Designing a minibinder against an MqsR family toxin

The target is an MqsR family toxin from a type II toxin-antitoxin system of the Caulobacteraceae. Its binding site combines a helix, neighbouring loops and a patch of strand. All structures and binding effects described here are computed, and none has been measured.

Target sequence: MKSRLTHDLAAIKAAFATPATLHRTLVSARDAAALGMDAAAVVAVIQALRYPADFDKSATAHRNPRQWRDSYKPVVDRTTLYLKLDDEGKFLLTSFKEA

Starting binder, 80 residues: MEEVDKKEVEEMFEYMDFLADYIVNKVAKKMSDEEFEELDEEWEKAQRIRASGEYTYEDVKFVKEVIKLFEKVIKRYSKQ

Backbone model:
């Protein structure tokens, strides 16, 4: 069984290219809003991600071992953030918070 | 026999987006973390159906139930 590779960052950026395509959980949206970041700001953070510099890890979901979650810890305005993205055919942003 | 109308399903998702935005901005601060996480689990399931692009009758039925849940939560916290 092959996992999703971390160097798939180009696919991640393509999936999250605009606010209209920023699919995310309620908790990630709430947490971004708490940081004062609207959808466009979140998209900008994703588009600025670098591999391997910002990459944290890949892991399978506890509920579904075929579901891969990639996490990143970029530094934005001197703050380290924690982003988590799931791959279930299309990417979903599941965490966006201060690390 | 009920047919899945793709346009109707897309309108359901747009309405659900509206309810989700309202919950995030107006209701979430009144909810316990546990209640909010339970709501987010149902939202995530609906978003995975949306991402598939193909909708069975059972998928549509589930999304309708999620919408009802969102409406119930909004009503509950509008009275408090």
């Amino acid at each position: 069984m092959k996992s999703r590779l971390t160097h798939d960052l180009a696919a991640i950026k393509a999936a999250f290219a605009t606010p209209a395509t920023l699919h995310r959980t309620l908790v990630s949206a709430r947490d971004a809003a708490a940081l004062g970041m609207d959808a466009a700001a979140v998209v900008a953070v994703i588009q600025a991600l670098r591999y391997p510099a910002d990459f944290d890890k890949s892991a399978t979901a506890h509920r579904n071992p075929r579901q891969w979650r990639d996490s990143y810890k970029p530094v934005v305005d001197r703050t380290t953030l924690y982003l988590k993205l799931d791959d279930e055919g299309k990417f979903l942003l599941t965490s966006f918070k201060e690390a | 026999m009920e047919e899945v109308d793709k346009k109707e399903v897309e309108e359901m998702f747009e309405y659900m987006d509206f309810l989700a935005d309202y919950i995030v901005n107006k209701v979430a601060k009144k909810m316990s973390d546990e209640e909010f996480e339970e709501l987010d689990e149902e939202w995530e399931k609906a978003q995975r159906i949306r991402a598939s692009g193909e909708y069975t009758y059972e998928d549509v039925k589930f999304v309708k139930e999620v919408i009802k849940l969102f409406e119930k939560v909004i009503k509950r916290y509008s009275k408090q």

On the target, H23, R24 and T25 lead into a helix bearing L26, V27 and R30, while D86, E88, K90 and L92 lie in nearby strands and a loop. The binder faces them mainly with its second helix. Each round makes substitutions in the best binder so far, called the parent.

D40, in the binder's second helix, rests against target T25 and L26 and hydrogen bonds to the backbone of L26 and V27. What does D40I do? Predicted binding is far weaker, and no reliable pose emerges. Isoleucine's side chain cannot form hydrogen bonds, so it probably leaves those backbone groups without a partner.

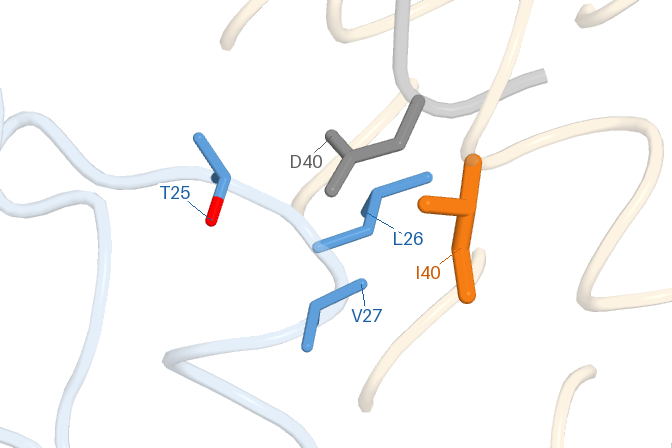
D40I beside target T25, L26 and V27, with the old side chain gray, the new one orange and target residues blue. In every panel, a dashed line is a polar contact in that particular model; some don't hold up in repeat predictions, and the text doesn't count them.

On the same helix, D33 grazes target R30, and F36 packs against target L26, V27 and R30. How do D33Q and F36W fare together? They are predicted to be very harmful. The model cannot place this binder with confidence. Lost charge or an oversized ring could be responsible, and the pair does not tell us which.

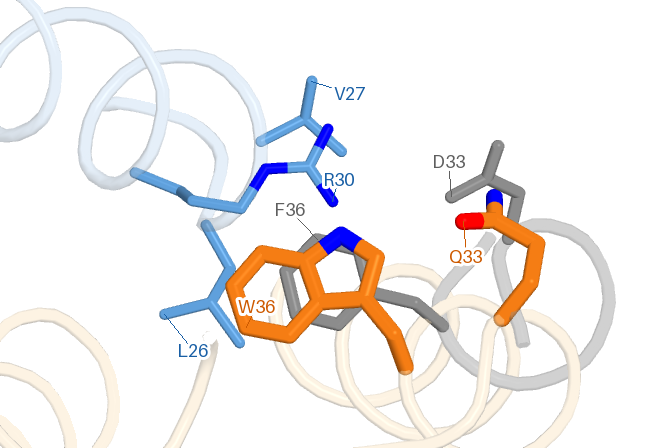
D33Q and F36W with target L26, V27 and R30.

What if D33, at the edge of target R30, becomes glutamate, while the third helix's Y77, with no lasting target contact, becomes phenylalanine? D33E with Y77F scores above the parent, and both are carried forward. E33 forms a salt bridge with R30, plausibly because it reaches one carbon farther. F77 stays off the interface, though it could contribute through the fold.

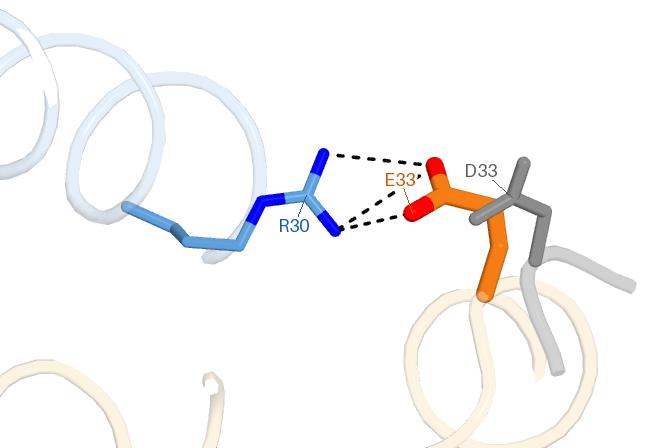
D33E and target R30.

Binder F36 covers target L26, V27 and R30, and L39, one turn along, also meets L26. What follows from F36I with L39N? Predicted binding is reduced. I36 only brushes the three residues, N39 has no steady contact, and binder A28 loses its hold on R30. Thinner hydrophobic cover is a likely cause, though the blame cannot be divided.

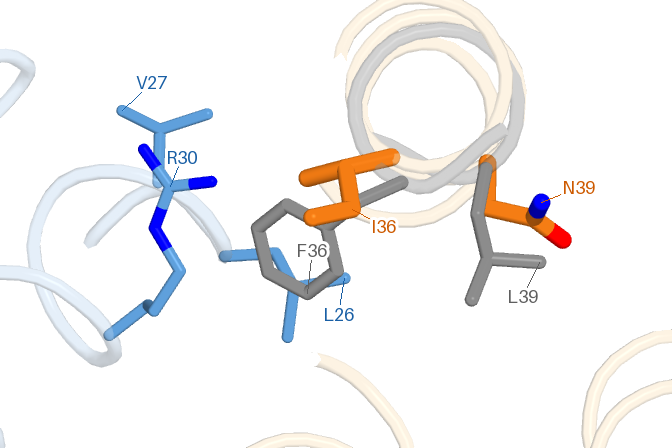
F36I and L39N with target L26, V27 and R30.

Now take E33, paired with target R30, and F70, which skims target L26 from the third helix. What is the effect of E33D with F70H? The pair is expected to reduce affinity. No dependable pose is found. Shortening the acid may break the salt bridge, but a polar histidine could also disturb the binder's core.

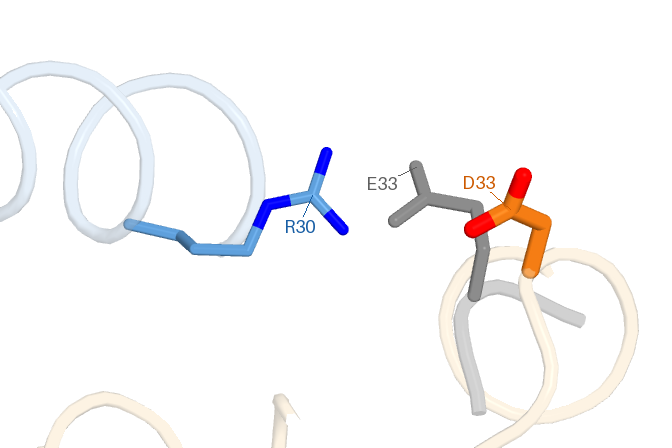
E33D and target R30.

Return to D40, which packs along target T25 to V27 and bonds to the backbone of L26 and V27. How does its amide counterpart, D40N, compare? It scores below the parent. N40 keeps both backbone bonds but loses T25, and binder L39 slips off L26. Backbone NH groups at the start of a helix favor a negative partner, which may explain why aspartate outdoes both asparagine and isoleucine.

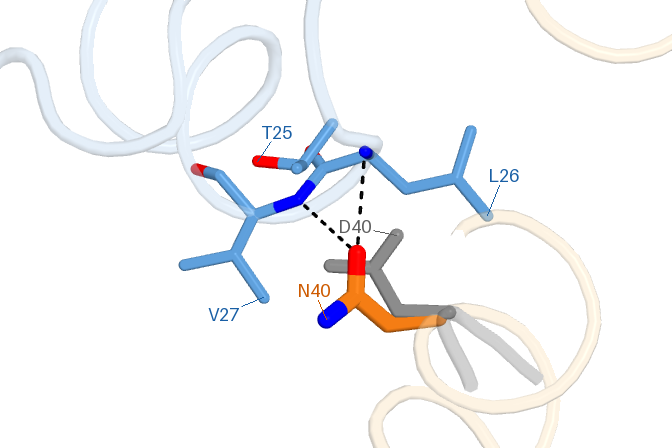
D40N with target T25, L26 and V27.

L39 leans on target L26, and R50, farther along the binder's second helix, lightly touches target H23. What about L39I with R50M? Predicted binding is essentially unchanged, so the parent stays. Both new residues make much the same contacts as the old, and binder E44 picks up target L92. A similar hydrophobic side chain seems to serve at 39.

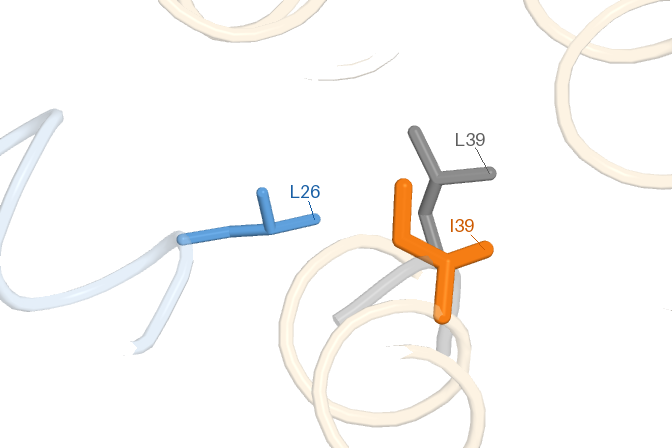
L39I and target L26.

What happens with F36Q alone, replacing the ring that lies over target L26, V27 and R30? Predicted binding falls sharply, and the complex has no trustworthy pose. This single substitution isolates position 36: a flexible, polar glutamine is probably a poor cover for exposed leucine and valine.

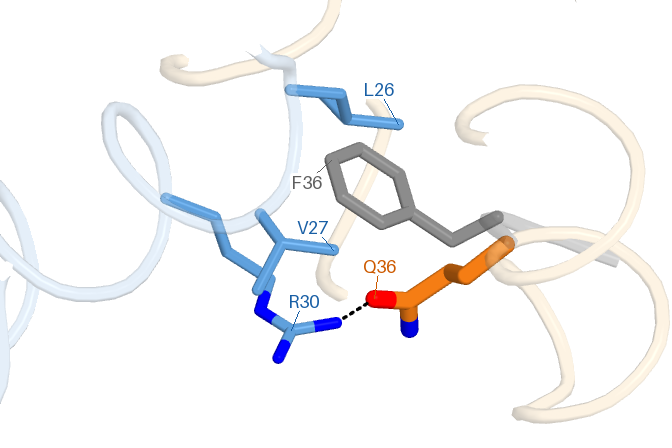
F36Q with target L26, V27 and R30.

Binder R50 makes only glancing contact with target H23. Where does R50K leave us? It is predicted to be helpful and joins the parent. K50 packs against H23, as does binder A51, and E44 gains target L92. The charge is the same, so the slimmer lysine may simply let this end of the helix settle closer.

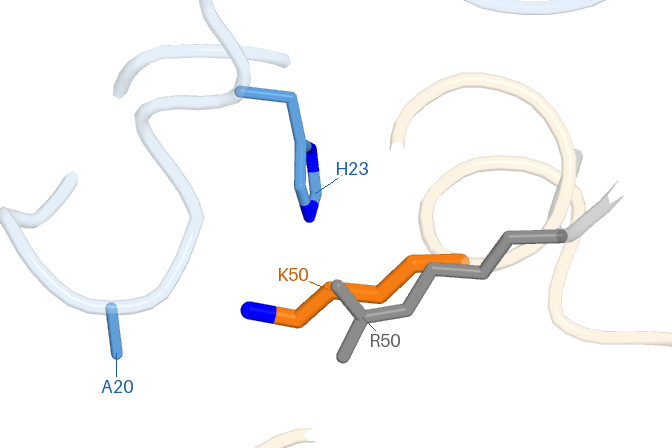
R50K with target A20 and H23.

With K50 now against target H23, and binder S52 just reaching target K90, what comes of K50E with S52Y? The pair is predicted to be harmless but no better, and is not kept. E50 still packs on H23, Y52 barely meets K90, and binder Q47 gains packing and a hydrogen bond with H23. Positive charge at 50 appears dispensable, at least in this combination.

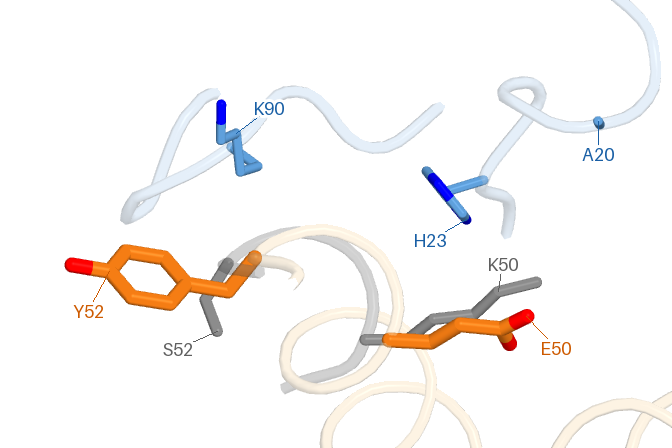
K50E and S52Y with target A20, H23 and K90.

Binder R48 forms salt bridges with target D86 and E88 and packs against E88 and L92, while L39 sits on target L26. How do R48E and L39I perform? Predicted binding is much weaker. I39 keeps L26, but E48 has no stable contact, and the binder's packing on T25, L92 and H23 loosens elsewhere. Since L39I was tolerated in an earlier pair, the likelier cause is an acid facing two target acids.

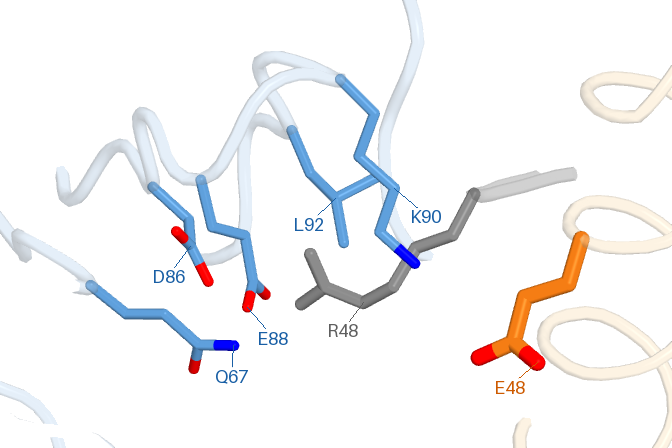
R48E with target Q67, D86, E88, K90 and L92.

W43, midway along the second helix, hydrogen bonds to the backbone of target R24 and packs against T25 and L26. What would you expect of W43N? It is expected to enhance affinity, and it is carried forward. N43 retains the backbone bond and L26 while giving up T25. The contacts alone do not explain the gain; perhaps a small donor makes the same bond with less crowding.

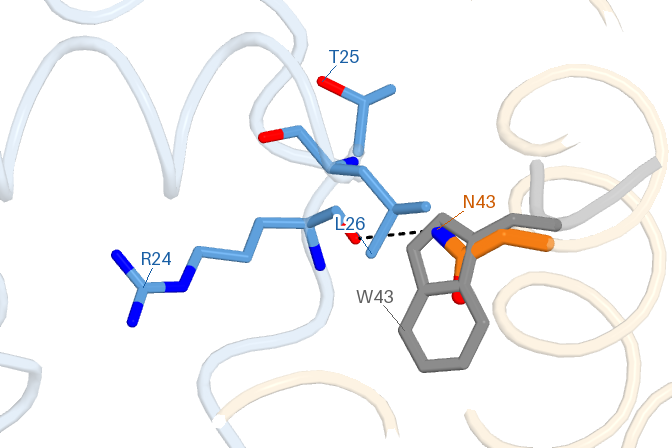
W43N with target R24, T25 and L26.

Consider L39 again, whose one partner is target L26. What does L39E bring? The variant scores far below the parent and has no convincing pose. A charge pressed against leucine is probably costly, which fits the tolerance of isoleucine here and the decline of the pair containing asparagine.

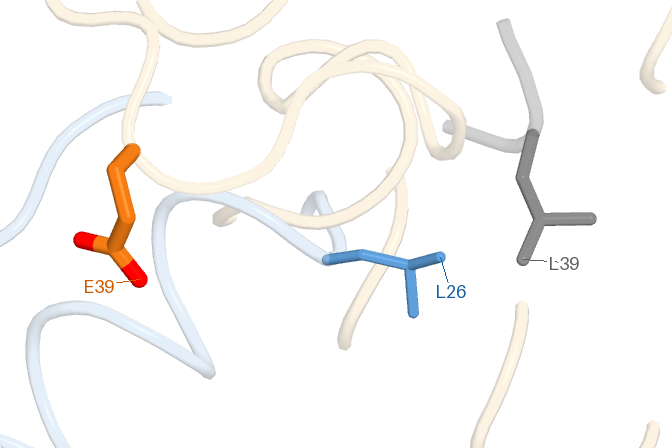
L39E, laid onto the parent's pose, with target L26.

Binder N43 bonds to the target's R24 backbone and touches L26, while Q47 brushes target H23, R24 and L92. How does the site respond to N43F with Q47W? Predicted binding is greatly reduced. F43 packs on T25 and L26, and W47 on H23, K90 and L92, but the R24 bond disappears. Binder K50 also loses H23 and its backbone bond to target A20, and R48 loses L92. The added bulk seems to displace better interactions, though neither ring can be singled out.

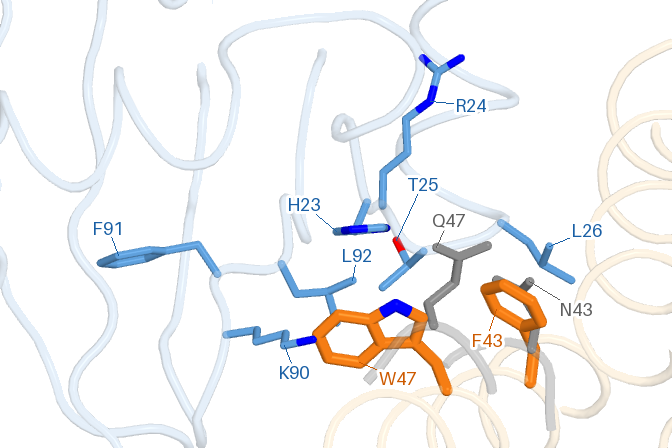
N43F and Q47W with target H23, R24, T25, L26, K90, F91 and L92.

F36 lies across target L26, V27 and R30, and binder A51 fits against target H23 and K90. What of F36W with A51E? These substitutions are expected to reduce affinity severely, and the binder's placement becomes uncertain. Tryptophan at 36 has now appeared in two poor pairs, which suggests crowding, but it is never tested alone, and glutamate may also be too large at 51.

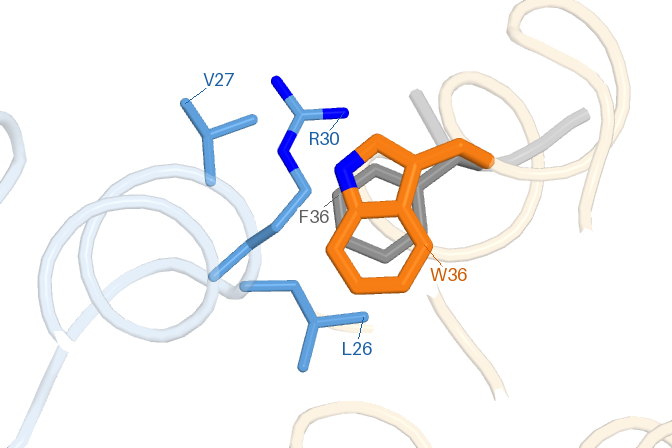
F36W with target L26, V27 and R30.

L69, in the binder's third helix, has no persistent contact with the target. What does L69T change? Predicted binding stays about level, and the parent is retained. T69 is likewise out of contact, which probably explains the indifference.

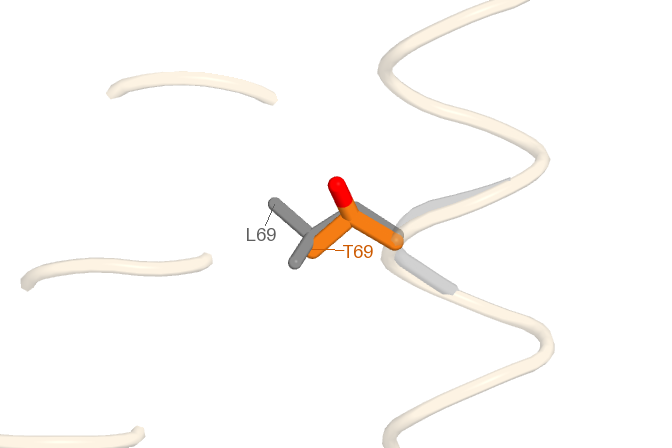
L69T, with no target residue near enough to draw.

Binder M1 sits in the terminal loop without steady target contact, while E44 packs on target L92 close to the like charge of target D86. How do M1N and E44T fare? Predicted binding is improved, and both are kept. N1 remains off the interface, and T44 lightly touches T25 and L92. Relief of repulsion from D86 is the natural inference, although the two substitutions are not separated.

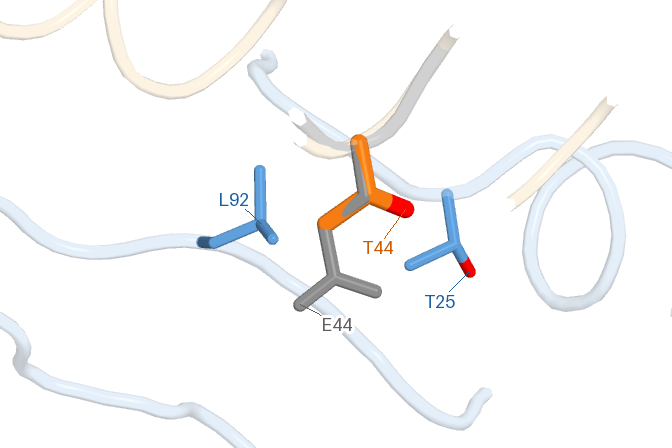
E44T with target T25 and L92.

This design is the best overall, carrying M1N, D33E, W43N, E44T, R50K and Y77F. Its predicted binding is far stronger than the starting binder's, and its interface is modelled with confidence.

Final binder: NEEVDKKEVEEMFEYMDFLADYIVNKVAKKMSEEEFEELDEENTKAQRIKASGEYTYEDVKFVKEVIKLFEKVIKRFSKQ

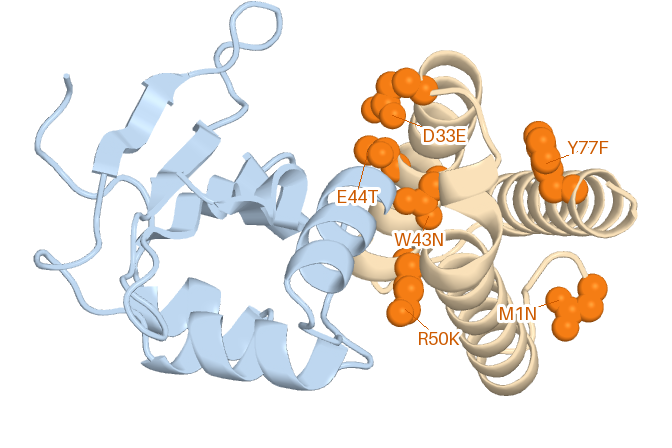
The final complex, with the target pale blue, the binder pale orange and side chains that differ from the start as orange spheres.

What, then, does this target want? The predictions favor hydrophobic cover for its L26 and V27, supplied by phenylalanine at binder position 36 and leucine or isoleucine at 39, with binder V24 resting on target A29 and R30. They also favor polar partners for its exposed backbone: aspartate at 40 for L26 and V27, and a small donor, asparagine, at 43 for R24.

Around that centre, the preferred designs match the target's charges, with glutamate at 33 reaching R30, arginine at 48 bridging D86 and E88, and neutral threonine at 44. Lysine at 50 and alanine at 51 fit against target H23, although 50 admits alternatives. The predictions argue against polar replacements at 36 or 39 and against losing the carboxylate at 40. On evidence from paired substitutions, they also discourage an acid at 48, tryptophan at 36, and large rings at 43 and 47 together.